Biochemist: Which surface of the target, an MliC family protein, does this nanobody cover?

Structural biologist: Mostly a set of strands, where acidic and polar side chains lie beside hydrophobic ones. The structures and binding effects here all come from computation, not from experiment.

Biochemist: Here are the sequences, numbered sequentially along each chain, without an antibody numbering scheme.

Target: MFRFHKKYILLIVSMVLTACGQSTEMTSEQEYYEVTYDCERGQPILVHFYKEQELAELIREGQVTELKQEPSASGYYYTNMKVSIRGKGNELTLEIGRMAAITCRAR

Starting nanobody: EVQLVESGGGLVQPGGSLRLSCAASGRTFSDSSLAWFRQAPGQEREFVAGITRTGNVKLYADSVRGRFTNSRDNSKNTLYLQMNSLRAEDTAVYYCAAMTYGNTGTLNDGEYYDYWGQGTLVTVSS

Where do they meet?

Structural biologist: The binder's CDR2 lies over target Y50, L55, E57, I59 and V64. CDR3 runs along the strand from Q63 to K68, and S33 in CDR1 hydrogen-bonds to target E66.

Biochemist: What does T52→S do in the binder's CDR2?

Structural biologist: It scores below the starting design. Serine keeps the hydrogen bond to target E57 but no longer packs against that residue, so threonine's methyl group probably supplies useful contact.

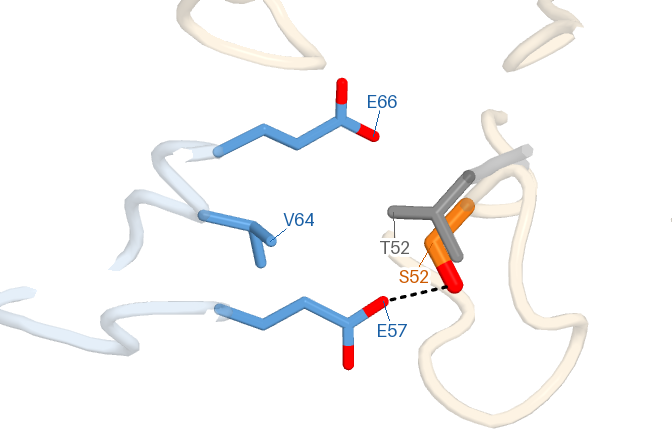
T52→S near target E57, V64 and E66, with the old side chain gray, the new one orange and target residues blue. Each close-up shows one of several predicted models, with close polar atoms joined by dashes; the text follows the consensus of the predictions, so the two can differ.

Biochemist: And G102→W/G105→F in CDR3?

Structural biologist: That variant also scores below the start. G102 only grazes target K68, and tryptophan finds no lasting contact. The pose shifts: position 105 trades its backbone hydrogen bond with target E66 for one with V64, which it also packs against, and binder N103 takes over at E66. Binder S33 and T52 lose their hydrogen bonds to E66 and E57. The added bulk may push the loop out of register.

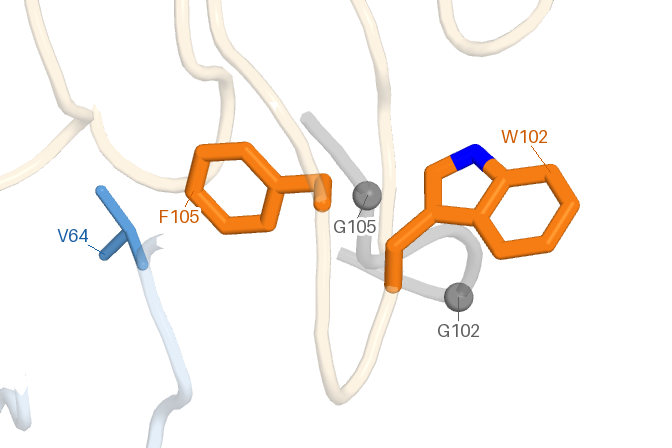
G102→W/G105→F near target V64, with the old binder laid onto the new pose.

Biochemist: How about T104→V/T106→G, in the same loop?

Structural biologist: The pair scores below the start. Valine keeps threonine's contacts with target E66 and K68 and adds L67. Glycine, though, gives up T106's packing on target Q63 and its hydrogen bond to T65. That loss could be the cost, but the mutations aren't tested separately here.

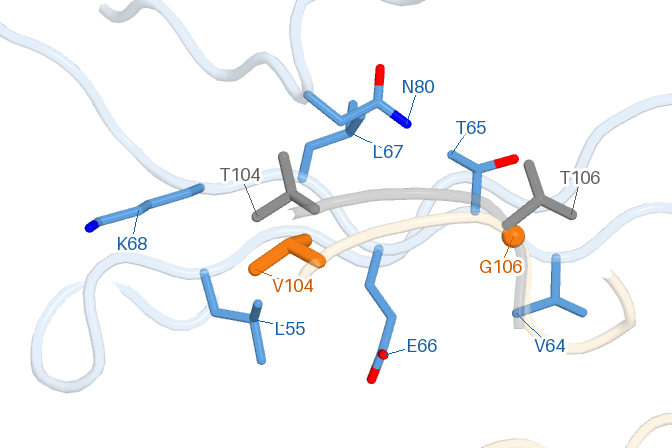
T104→V/T106→G beside the target stretch from V64 to K68.

Biochemist: What about N108→I/Y112→S, further along CDR3?

Structural biologist: It scores below the starting design. Isoleucine packs on target Q63, which asparagine only brushes, while serine loses tyrosine's faint touch on K82. These contacts don't really explain the drop.

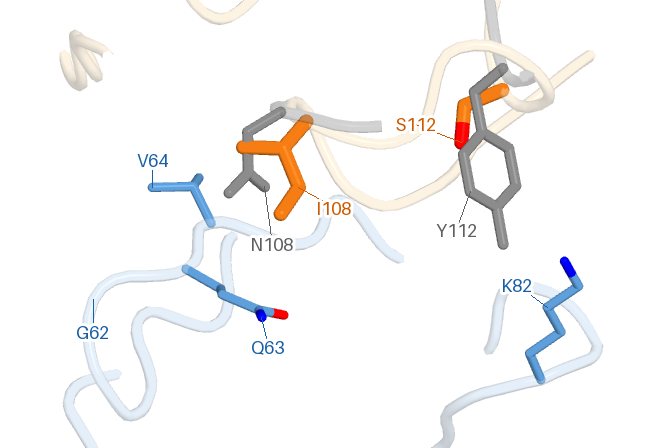
N108→I/Y112→S with target G62, Q63, V64 and K82.

Biochemist: What happens with Y101→F/G105→L?

Structural biologist: This one scores far below the start, with no reliable pose. In the starting design, Y101 rests on target K68 and G105 bonds backbone to backbone with E66. Leucine may crowd that close approach, though the missing tyrosine hydroxyl could matter too.

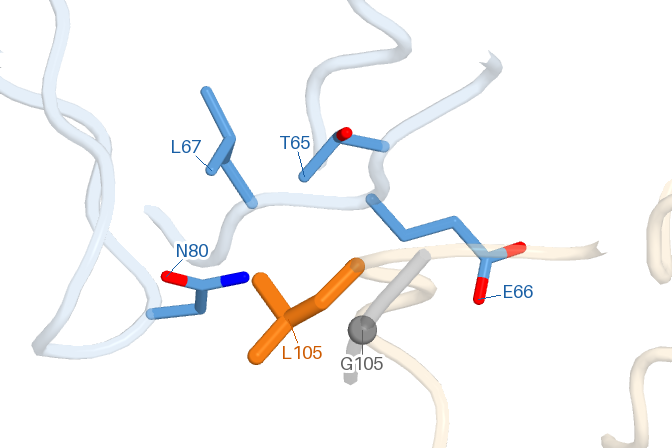
G105→L near target T65, E66, L67 and N80, with the variant laid onto the earlier pose.

Biochemist: And T104→W alone?

Structural biologist: Tryptophan scores above the start, making this the best design so far. Threonine reaches only target E66 and K68. Tryptophan also covers L55, L67 and N80, and its backbone hydrogen-bonds to N80. The broad ring seems to suit these leucines and the carbon stems of the charged residues. CDR2 gains contacts too, including a backbone hydrogen bond from R53 to target E66. Subsequent variants build on W104.

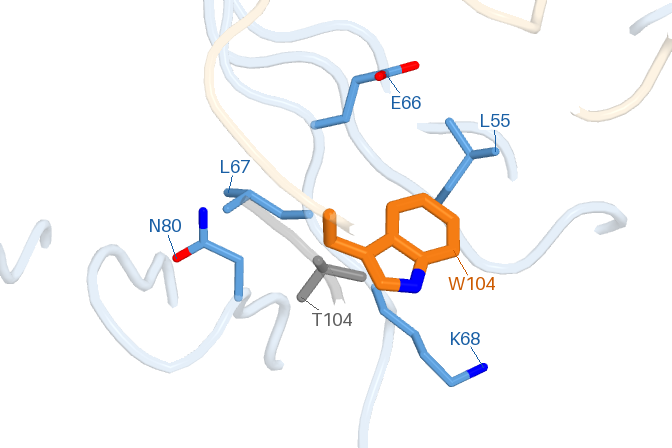
T104→W among target L55, E66, L67, K68 and N80.

Biochemist: What does L59→M do in CDR2?

Structural biologist: It scores about level with the best design so far, so leucine stays. Both side chains pack on target V64. Methionine also reaches Q63, to no evident benefit.

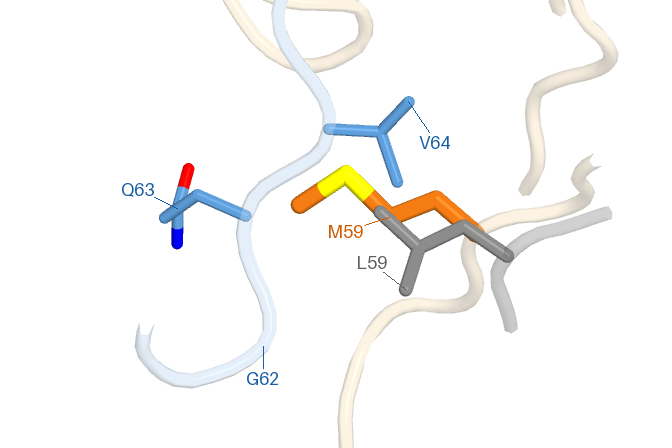
L59→M beside target G62, Q63 and V64.

Biochemist: And S33→N in CDR1?

Structural biologist: The variant scores far below the best design so far. Serine hydrogen-bonds to target E66, and with asparagine no convincing complex is predicted. An amide can donate hydrogen bonds too, so its greater size may be the trouble.

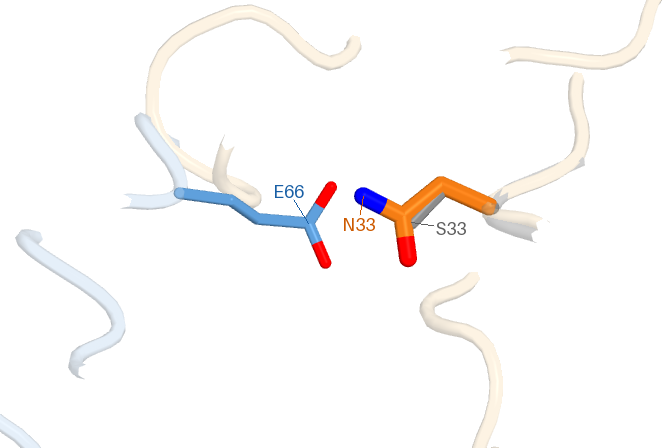
S33→N near target E66, with the variant laid onto the earlier pose.

Biochemist: What about W104→V?

Structural biologist: Valine scores far below tryptophan and leaves the pose uncertain. It presumably cannot span the patch from target L55 to N80. Still, earlier designs with threonine or valine here do hold a pose, so lost packing doesn't fully explain so large a fall.

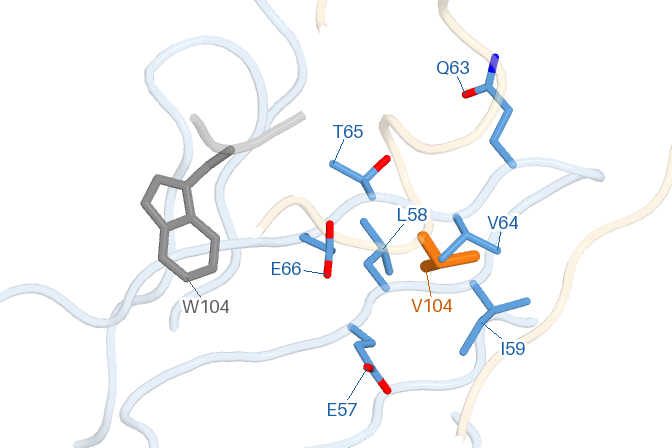
W104→V with the variant laid onto the earlier pose, showing target E57 to I59 and Q63 to E66.

Biochemist: How does S33→Q fare?

Structural biologist: It scores far below the best design so far, again without a trustworthy pose. As with asparagine, there may be too little room for an amide where serine meets target E66.

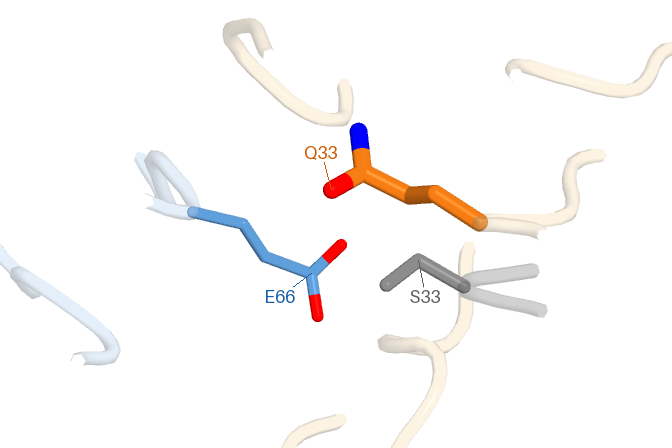
S33→Q near target E66.

Biochemist: And T54→L in CDR2?

Structural biologist: Leucine scores below threonine, which stays. Threonine hydrogen-bonds to target Y50 and E57 and packs on both, as well as on L55. Leucine touches Y50, Q53 and L55 but makes neither bond, and binder V57 loses contact with E57. The hydroxyl appears to be worth more than a larger hydrophobic group.

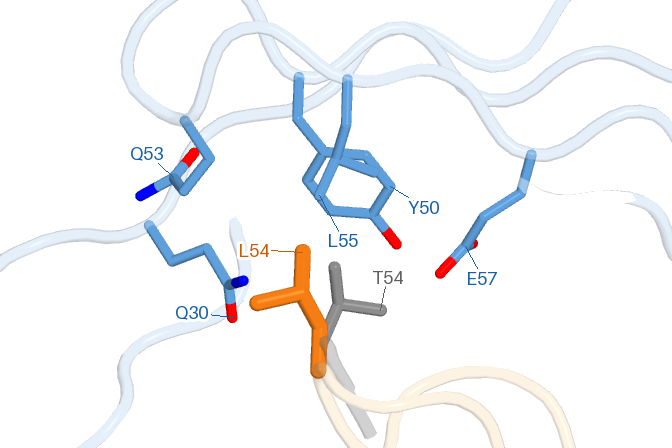
T54→L with target Y50, Q53, L55 and E57.

Biochemist: What about its neighbor, R53→I?

Structural biologist: That scores below the best design so far. The backbone hydrogen bond to target E66 survives, but arginine's salt bridge and packing with that glutamate disappear. A long, positive side chain seems the better match.

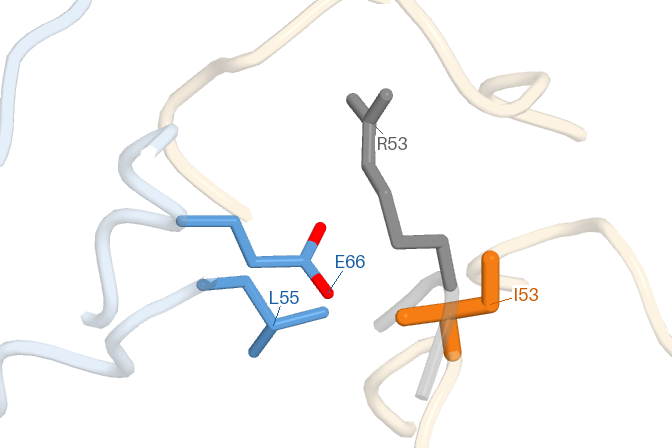
R53→I near target L55 and E66.

Biochemist: What does G105→A do?

Structural biologist: With just one added methyl group, it scores far below the best design so far, and no dependable pose emerges. Glycine's backbone bonds to that of target E66. A side chain probably obstructs this pairing or disfavors the loop shape it needs.

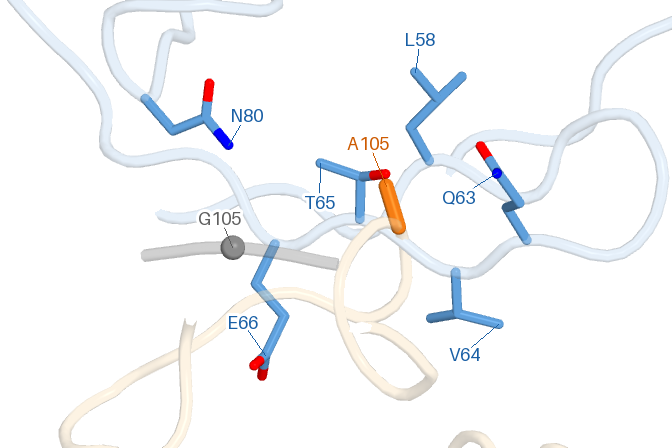
G105→A near target Q63 to E66 and N80, with the variant laid onto the earlier pose.

Biochemist: And S33→A/Y101→D?

Structural biologist: Together they score above the best design so far, and both are carried forward. Alanine loses serine's hydrogen bond and only grazes target E66, while binder W104 loses its packing on N80. Y101 has no stable contact by this stage, and aspartate just brushes target K68. Charge attraction might help there, but neither mutation can be credited alone. Alanine's tolerance does suggest that small size matters more at 33 than the hydrogen bond.

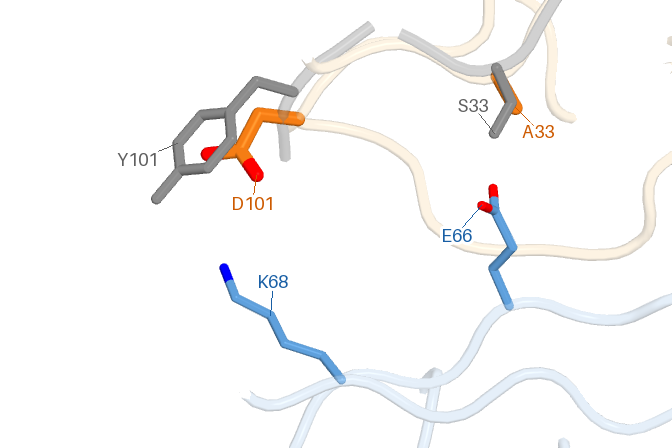
S33→A/Y101→D with target E66 and K68.

Biochemist: What about T100→S in CDR3?

Structural biologist: Serine scores above threonine and is kept. Neither makes steady contact with the target, but binder N108 gains a hydrogen bond to the backbone of target G62. The effect may be indirect, through the way the loop settles.

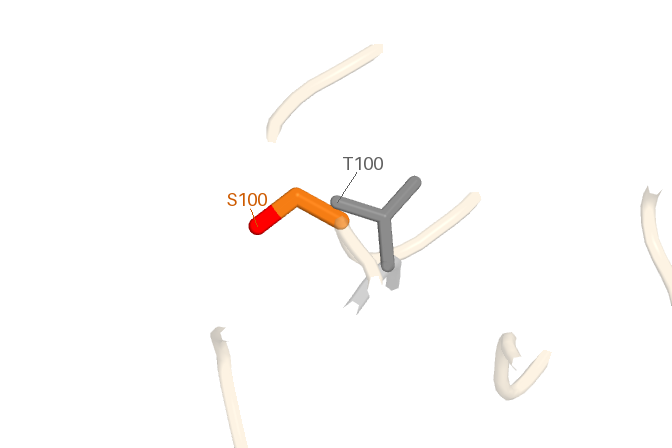
T100→S, with no target residue close enough to be drawn.

Biochemist: And W104→R/G105→I?

Structural biologist: This variant scores far below the best design so far and has no credible pose. It removes the ring that covers target L55, L67 and their neighbors, and puts a branched side chain where glycine pairs with E66. Either could be enough, judging by the single mutations at those positions.

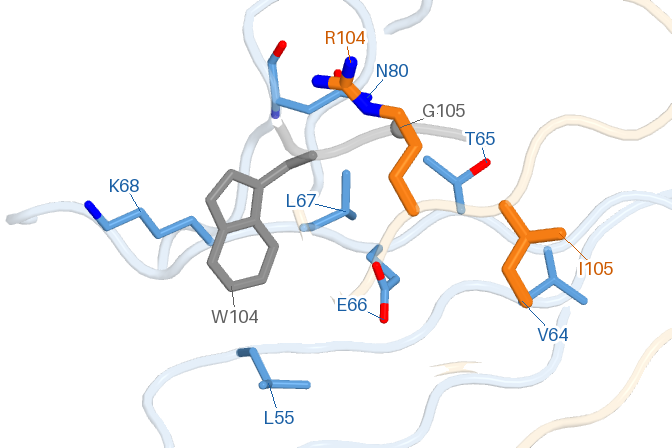
W104→R/G105→I near target L55, V64 to K68 and N80, with the variant laid onto the earlier pose.

Biochemist: Which design is best overall?

Structural biologist: The one carrying S33→A/T100→S/Y101→D/T104→W. It scores far above the start, and its interface is predicted with confidence.

Final nanobody: EVQLVESGGGLVQPGGSLRLSCAASGRTFSDSALAWFRQAPGQEREFVAGITRTGNVKLYADSVRGRFTNSRDNSKNTLYLQMNSLRAEDTAVYYCAAMSDGNWGTLNDGEYYDYWGQGTLVTVSS

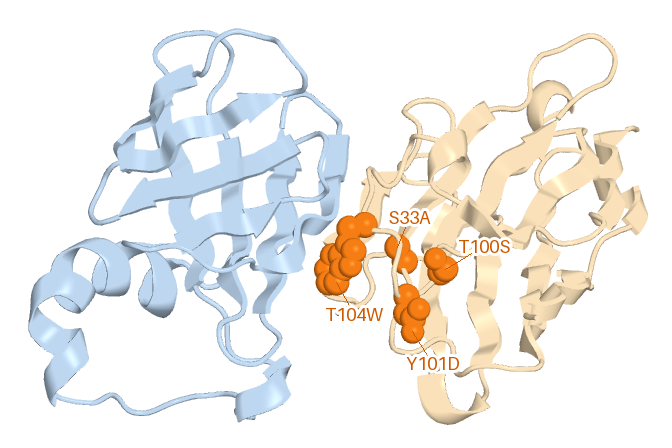
The whole final complex, with the target pale blue, the binder pale orange and side chains that differ from the start as orange spheres.

Biochemist: So what does this target want from a binder?

Structural biologist: The predictions favor a CDR3 laid against the target's strand, with the backbones of binder G105 and L107 bonded to E66 and V64. They favor a broad aromatic at 104, covering target L55, E66, L67, K68 and N80. Polar T106 and N108 bond to target T65 and G62, though neither is tested alone.

In CDR2, they favor threonines at 52 and 54 for target E57 and Y50, and arginine at 53 for E66. Hydrophobic V57 and L59 cover target V64, with methionine doing about as well at 59. Alanine at 33 with aspartate at 101, and serine at 100, are preferred despite little direct contact.

The predictions argue against any side chain at 105, amides at 33, shrinking W104, and exchanging CDR2's hydrogen bonds or salt bridge for hydrophobic bulk.